Scientist: The target is a gamma-butyrobetaine hydroxylase-like N-terminal domain-containing protein from Pseudomonadota: MARPTDIKLHQKSRVLELHFDDGFECNLTCEYLRVNSPSAEVQGHGPGQEVLQVGKENVGITALTPSGNYALKIHFDDGHDSGLFTWQYLHGLGKHYEENWQRYLDKLQAAGKSRKA

The starting nanobody, numbered sequentially, is: EVQLVESGGRLVRTGGSLRLSCAASGDISSLFVMGWFRQAPGKEREVVAEILLSASVTWHADFVKGRFTISRDNAKNTVYLQMNSLKPEDTAVYYCAASDSYRGRGEYDHWGQGTQVTVSS

Predicted starting complex, target first:
């Protein structure tokens, strides 16, 4: 159960930098966070109902707000703010960045789509 | 309707220690981040330390690393800045700030009046 020790929001590069108490550090792009948002808009209403997000290449984060002691609501500049990112979910996104990103690119290719806005 | 009141600033000798307090009151249930800033005469205001209240995540500027520590007392809605090994260049007005959201360093909605810290040779 990793807990955050530092959070940096890099507005120009569109990166959320996270440091955890297990020594893990990661840089999560705003696009990566947006396309993996744990919201119904992205994940659907159950397993296997995920909605492939396209055109999010240039999405930024405008603000982070709390949800209890265990999660962040991330406010994206495309208006999406319905995902609640738990610290555990963010840690997992960091640990599995390469795998999750490749899976996203594979889904785009299979659907004949691209990252382009 | 968020009020921040700093206290603890005073004259202290080089090498001394000082603890600043920031008491938050009013509509504080939505506050997410608090921080300490300072401004010396003729200089721009700079961030000293920050704390995310929900997770107690802290950050300290490099120029105070190892000397200053931000902390909080959840029971009193109070944030502290413990200042050790003080130097004349630490002389400044110290401000407490707070916000209900985090938008990056220096982007705070509520500010206190400040408390003067003077470090003499």
């Amino acid at each position: 159960m990793a807990r955050p020790t530092d959070i940096k929001l890099h507005q120009k590069s569109r990166v959320l930098e996270l440091h955890f108490d297990d020594g893990f550090e990661c840089n999560l792009t705003c696009e990566y966070l947006r396309v993996n948002s744990p919201s119904a808009e992205v994940q659907g209403h159950g397993p296997g109902q995920e909605v492939l997000q396209v055109g999010k290449e240039n999405v930024g984060i405008t603000a982070l707000t709390p949800s209890g002691n265990y999660a962040l609501k991330i406010h994206f500049d495309d208006g999406h703010d319905s995902g609640l990112f738990t610290w555990q979910y963010l840690h997992g996104l960091g640990k599995h960045y390469e795998e999750n990103w490749q899976r996203y690119l594979d889904k785009l290719q299979a659907a004949g789509k691209s990252r382009k806005a | 309707e968020v009020q921040l009141v700093e206290s603890g600033g005073r004259l202290v000798r080089t090498g001394g220690s000082l603890r600043l307090s920031c008491a938050a009151s009013g509509d504080i249930s939505s506050l997410f981040v608090m921080g300490w800033f300072r401004q010396a005469p003729g200089k721009e205001r700079e961030v000293v330390a920050e704390i995310l209240l929900s997770a107690s995540v802290t950050w300290h500027a490099d120029f105070v690393k190892g000397r200053f520590t931000i902390s909080r007392d959840n029971a009193k809605n109070t944030v502290y800045l413990q200042m050790n090994s003080l130097k004349p260049e630490d002389t400044a007005v110290y401000y407490c700030a707070a916000s209900d959201s985090y938008r990056g360093r220096g982007e705070y909605d509520h500010w206190g009046q400040g408390t003067q810290v003077t470090v003499s040779s």

Colleague: Every structure and binding effect we discuss is computed rather than measured.

Scientist: What does Leu52→Met + Ala55→Ile + Val57→Ala do in the binder's CDR2?

Colleague: Predicted binding is improved, and this mutant becomes the incumbent. The starting design has no reliable placement on the target. Now Met52 rests against target Ile7, Ile55 against target Pro4 and Ile7, and Ala57 grazes target Thr5 and Asp6. A better hydrophobic fit along this strand is plausible, but no single substitution can take the credit.

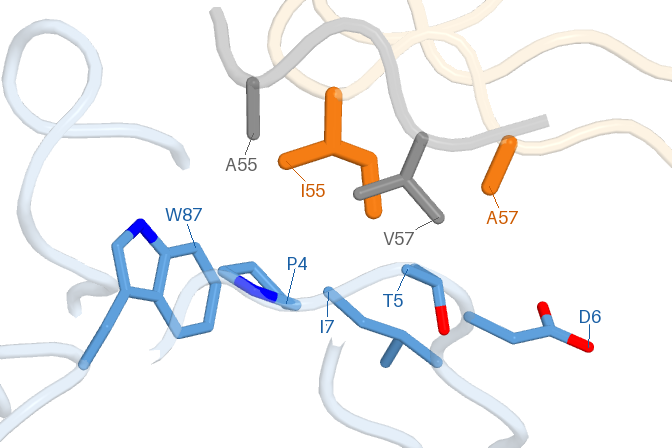
Ala55→Ile + Val57→Ala near target Pro4 through Ile7 and Trp87, with old side chains gray, new ones orange and target residues blue. The close-ups each come from a single predicted structure, whose polar contacts are dashed; a bond that most other predictions lack is treated as absent in the text.

Scientist: And Gly104→His, in CDR3?

Colleague: It is far inferior by the score. The incumbent's glycine just brushes target Leu9, while histidine leaves no dependable binding arrangement. The ring may lack room, or the loop may need glycine's backbone freedom.

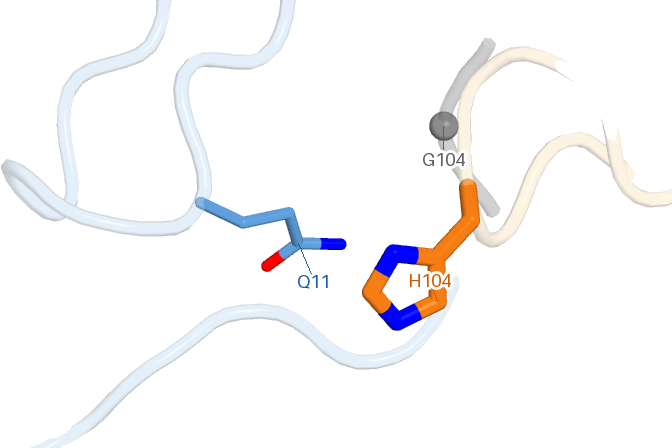
Gly104→His beside target Gln11.

Scientist: What about its neighbor, Arg105→Leu?

Colleague: That is predicted to stabilize the complex, and it is carried forward. Arginine has no consistent partner, whereas leucine lies against target Gln11, perhaps because a shorter, nonpolar side chain settles more easily on glutamine's methylene groups. Other contacts shift too. Binder Glu50 gains a salt bridge to target Lys8, Ala57 closes on target Thr5, and Ile55 trades target Pro4 and Ile7 for Asn69, so the benefit may be partly indirect.

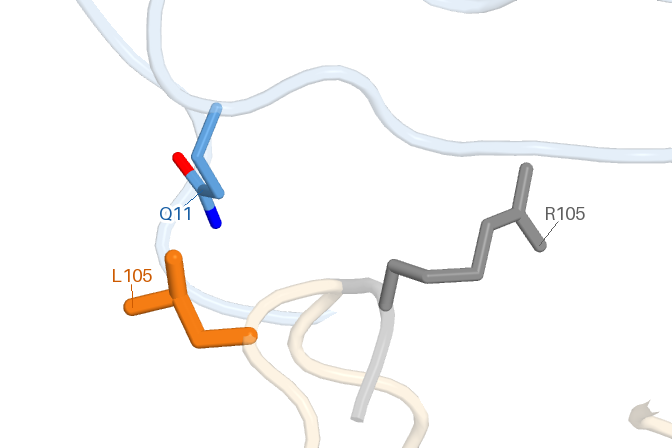
Arg105→Leu near target Gln11, with the old binder laid onto the new pose.

Scientist: With Leu105 in place, how does Gly104→Arg fare?

Colleague: It underperforms badly in silico. Glycine lightly touches target Leu9 and Gln11, and with the long, charged arginine the binder cannot be placed with confidence.

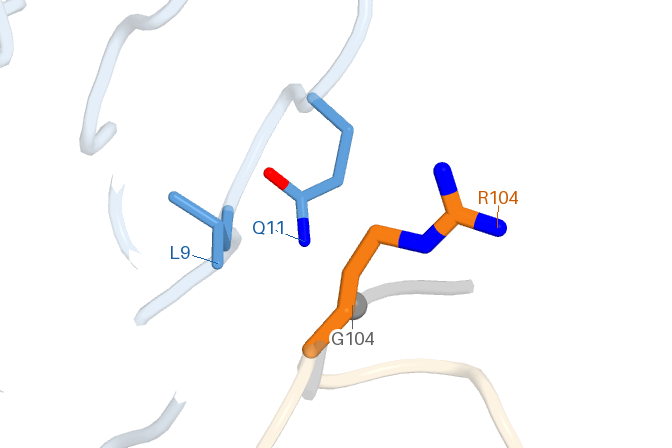
Gly104→Arg beside target Leu9 and Gln11.

Scientist: What happens with Asp100→Asn, also in CDR3?

Colleague: Predicted binding is sharply reduced, and the pose becomes uncertain. Aspartate only skims target Thr65 and Pro66, which does not explain so large an effect. Asparagine is similar in size but neutral, so the charge may matter, possibly for the loop's shape.

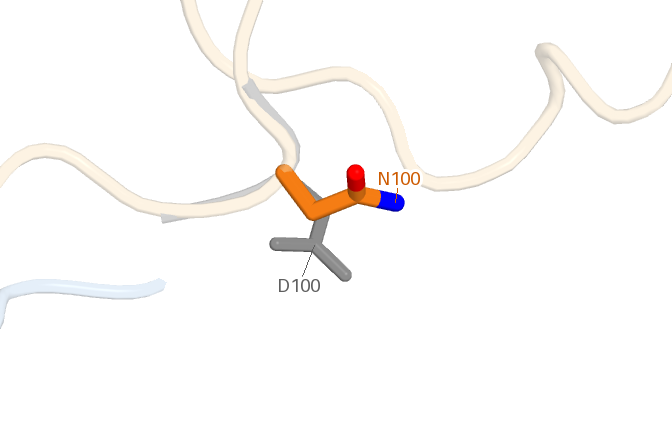
Asp100→Asn, with no target residue close enough to be drawn.

Scientist: Back in CDR2, what does Ala57→Thr do?

Colleague: It is predicted to destabilize the complex severely. Alanine nestles among target Pro4, Thr5 and Ile7, and threonine yields no convincing pose. Like the starting valine, threonine branches right next to the backbone, which suggests this spot suits something smaller.

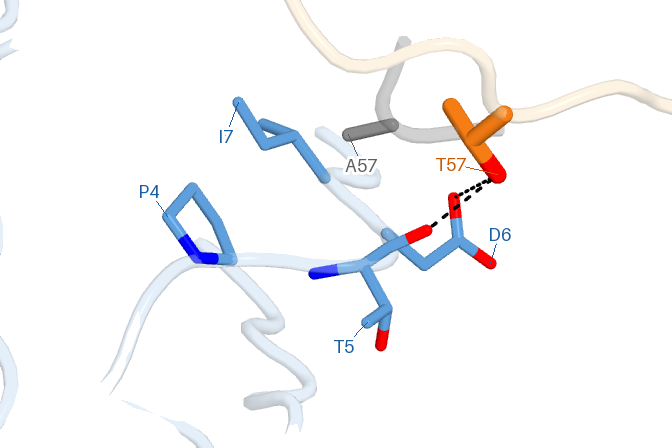
Ala57→Thr with target Pro4, Thr5, Asp6 and Ile7.

Scientist: How about Gly104→Phe?

Colleague: By the score, it is far inferior. A hydrophobic ring might seem a match for target Leu9, but glycine's light contacts with Leu9 and Gln11 give way to an unresolved interface. Polarity alone therefore seems not to explain the histidine and arginine results.

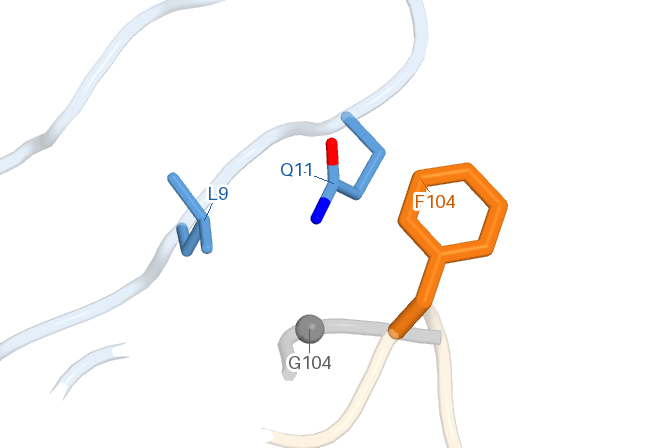
Gly104→Phe near target Leu9 and Gln11, with the mutant laid onto the earlier design's pose.

Scientist: And Arg103→Leu, one position earlier?

Colleague: This mutant greatly underperforms the incumbent in silico and has no trustworthy pose. Arg103 leans on target Ala63 and makes a backbone hydrogen bond to target Gln11. Leucine could in principle keep a backbone bond, so arginine's long, polar side chain may help position the loop.

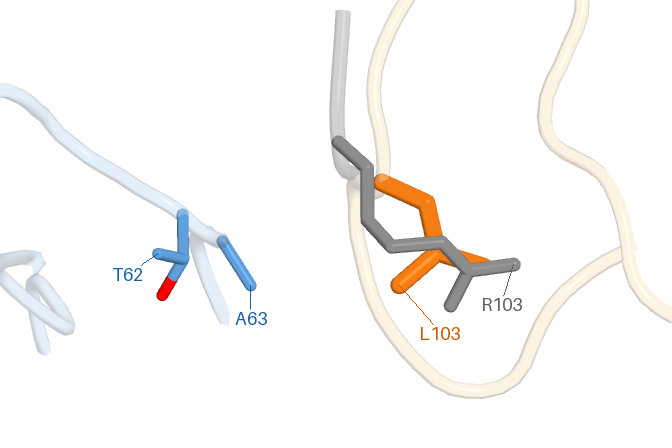
Arg103→Leu near target Thr62 and Ala63, with the mutant laid onto the earlier design's pose.

Scientist: What does Gly104→Gln give?

Colleague: Greatly reduced predicted binding. Glutamine is flexible and uncharged, yet putting it where glycine grazes target Leu9 and Gln11 again leaves the binder without a clear placement.

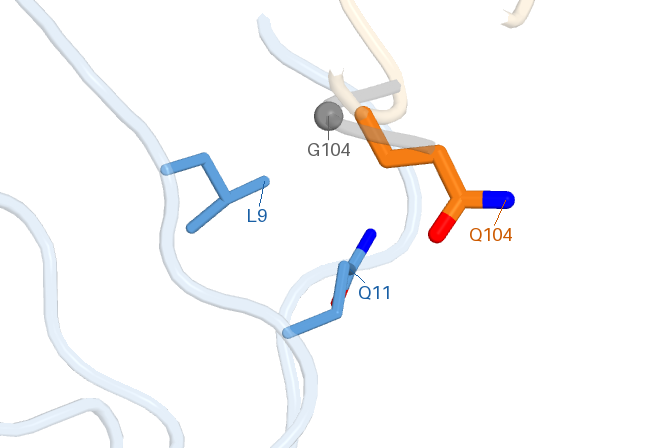
Gly104→Gln beside target Leu9 and Gln11.

Scientist: How does Ser101→Asn compare, in the same loop?

Colleague: It is far inferior by the score, although it keeps a pose. Serine sits lightly along target Ala63, Leu64 and Thr65. Asparagine presses on Ala63, and binder Phe32 loses contact with target Leu64. The larger side chain may nudge the binder away from this strand.

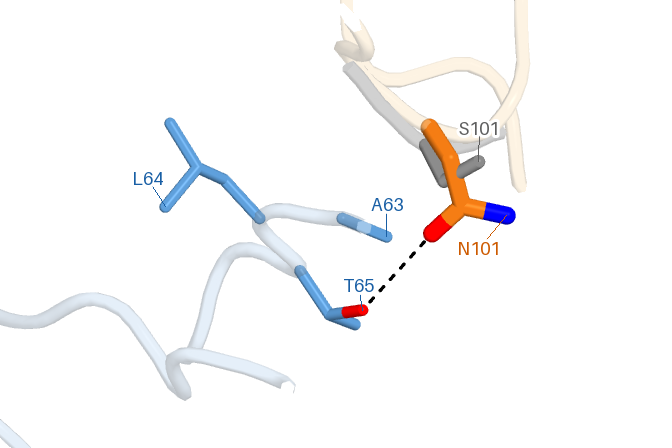
Ser101→Asn with target Ala63, Leu64 and Thr65.

Scientist: What about Asp100→Gly + Arg103→Gln + Gly104→Leu?

Colleague: Together they are predicted to destabilize the complex strongly. No credible pose remains to preserve Arg103's contacts with target Gln11 and Ala63, or the lighter ones of Asp100 and Gly104. All three positions are sensitive individually, so the blame cannot be assigned.

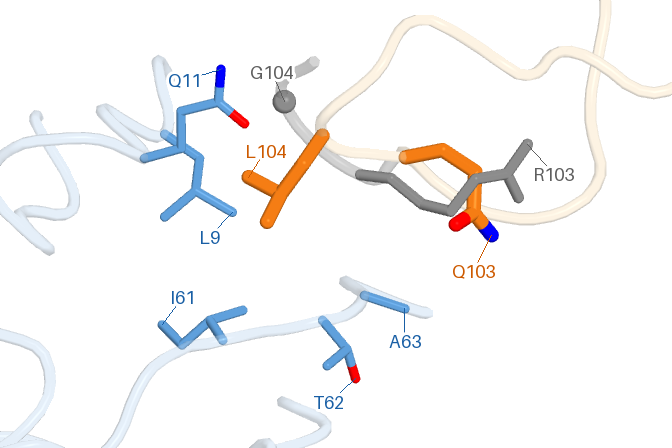
Arg103→Gln + Gly104→Leu near target Leu9, Gln11, Ile61, Thr62 and Ala63.

Scientist: In CDR1, what is the effect of Phe32→Leu?

Colleague: Predicted binding is much reduced. Phenylalanine covers target Leu64, Thr65, Pro66 and Leu72, a largely nonpolar patch, while the leucine mutant has no settled position. Hydrophobicity alone is apparently not enough here.

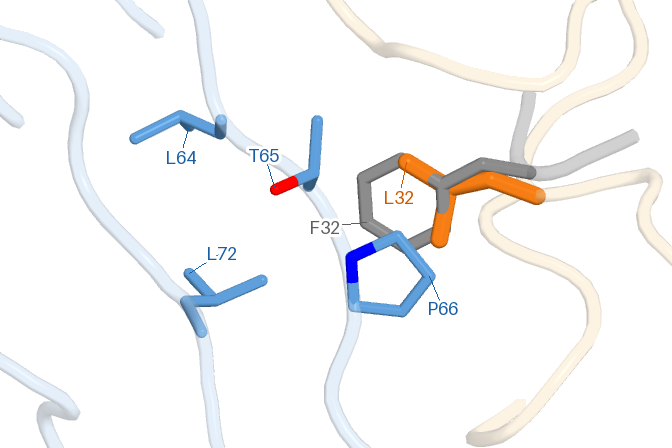
Phe32→Leu with target Leu64, Thr65, Pro66 and Leu72.

Scientist: And Ser56→Gly, in CDR2?

Colleague: It outperforms the incumbent in silico and replaces it. Serine has no lasting target contact, and glycine only brushes target Thr5. Binder Phe32 loses target Leu64, and binder Ile55 loses target Asn69, so the contacts do not explain the gain. Glycine may let the loop turn with less strain.

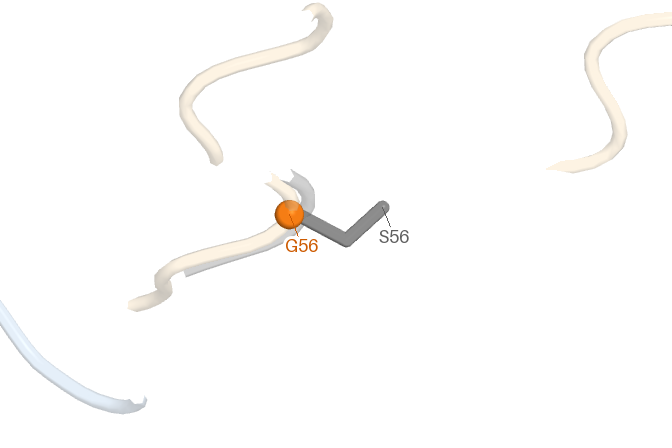
Ser56→Gly, with no target residue close enough to be drawn.

Scientist: What does Glu50→Tyr do in that loop?

Colleague: The mutant is inferior by the score. Glutamate's salt bridge with target Lys8 gives way to a hydrogen bond from tyrosine to the backbone of target Ile7. Binder Leu105 also moves from target Gln11 to Lys8. The new contacts apparently do not make up for the lost charge pair.

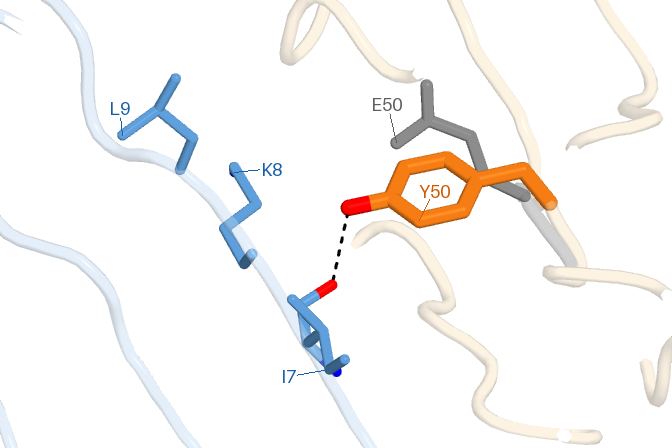
Glu50→Tyr with target Ile7, Lys8 and Leu9.

Scientist: How does Met52→Val + Trp59→Leu + Gly104→Ser fare?

Colleague: It underperforms by a wide margin in silico, with no reliable pose. In the incumbent, Met52 meets target Ile7, Trp59 lies along target Lys8, and Gly104 skims target Leu9 and Gln11. Losing the glycine is a likely cause, but the two smaller CDR2 side chains could contribute.

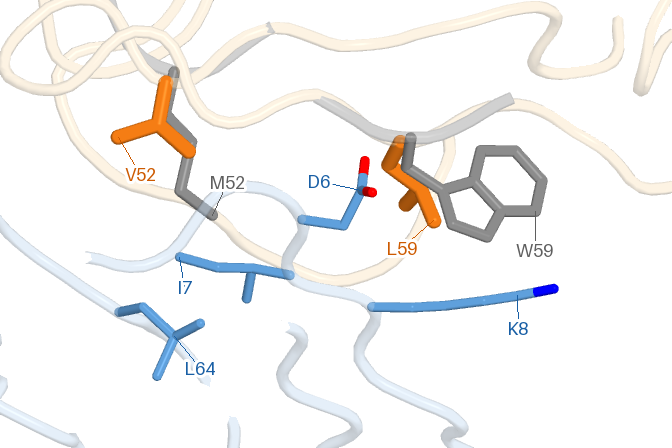
Met52→Val + Trp59→Leu near target Asp6, Ile7, Lys8 and Leu64.

Scientist: And Phe32→Val + Gly56→Asn + Trp59→Tyr?

Colleague: Predicted binding is essentially unchanged, so the incumbent stays. Val32 keeps target Pro66 but not Thr65, Asn56 still grazes target Thr5, and Tyr59 covers target Lys8 as tryptophan does. Binder Met52 gains target Pro66 and Ile55 regains target Asn69, while Arg103 loses target Ala63. These changes may offset one another. In this combination, at least, position 32 needs no ring.

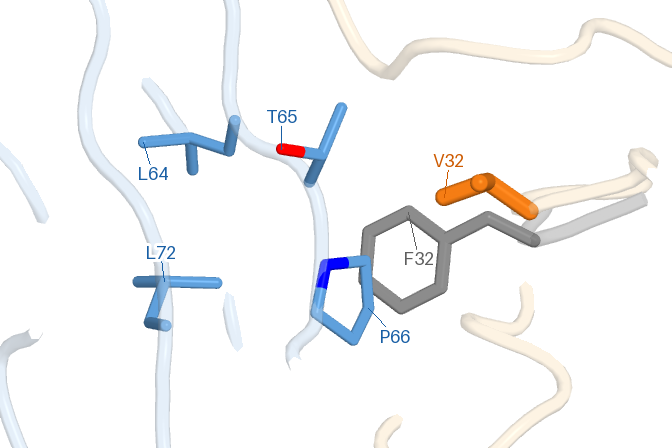
Phe32→Val with target Leu64, Thr65, Pro66 and Leu72.

Scientist: Which design is best overall?

Colleague: The one carrying Leu52→Met + Ala55→Ile + Ser56→Gly + Val57→Ala + Arg105→Leu. It is far superior to the start by the score, and its predicted interface is moderately confident. Its sequence is: EVQLVESGGRLVRTGGSLRLSCAASGDISSLFVMGWFRQAPGKEREVVAEIMLSIGATWHADFVKGRFTISRDNAKNTVYLQMNSLKPEDTAVYYCAASDSYRGLGEYDHWGQGTQVTVSS

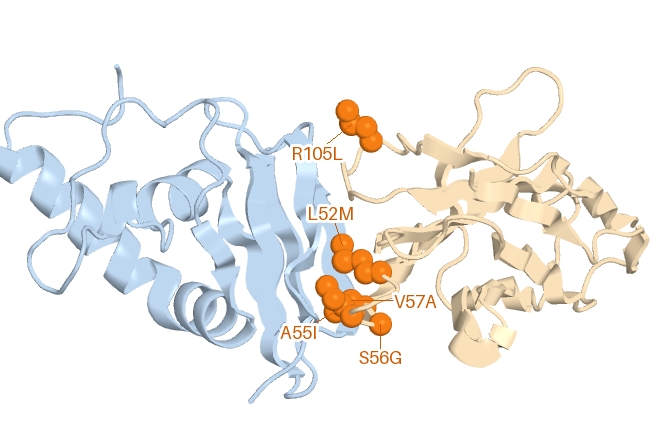
The final complex, with the target pale blue, the binder pale orange and side chains that differ from the start as orange spheres.

Scientist: What does this target want from a binder?

Colleague: The predictions favor a CDR2 fitted closely to the strand near the target's N-terminus, where binder Thr58 pairs its backbone with target Thr5 and Ile7. Around it, they favor glycine at 56, a small alanine at 57, and nonpolar Met52 and Ile55 against target Ile7 and Trp87, respectively. Target Lys8 is best met by an acid at binder position 50 and, apparently, an aromatic ring at 59.

In CDR3, Tyr102, which is never varied, contacts target Lys8, Leu9 and Leu64 and hydrogen-bonds to the backbones of the latter two. Binder Arg103 and the nonpolar Leu105 engage target Gln11. In CDR1, Phe32 covers target Thr65 and Pro66; leucine there fares poorly, though valine is tolerated in one combination.

The predictions argue against neutralizing binder Asp100, enlarging Ala57 or Ser101, or replacing Arg103. Most consistently, they favor keeping Gly104, since every mutant with a side chain there has far weaker predicted binding.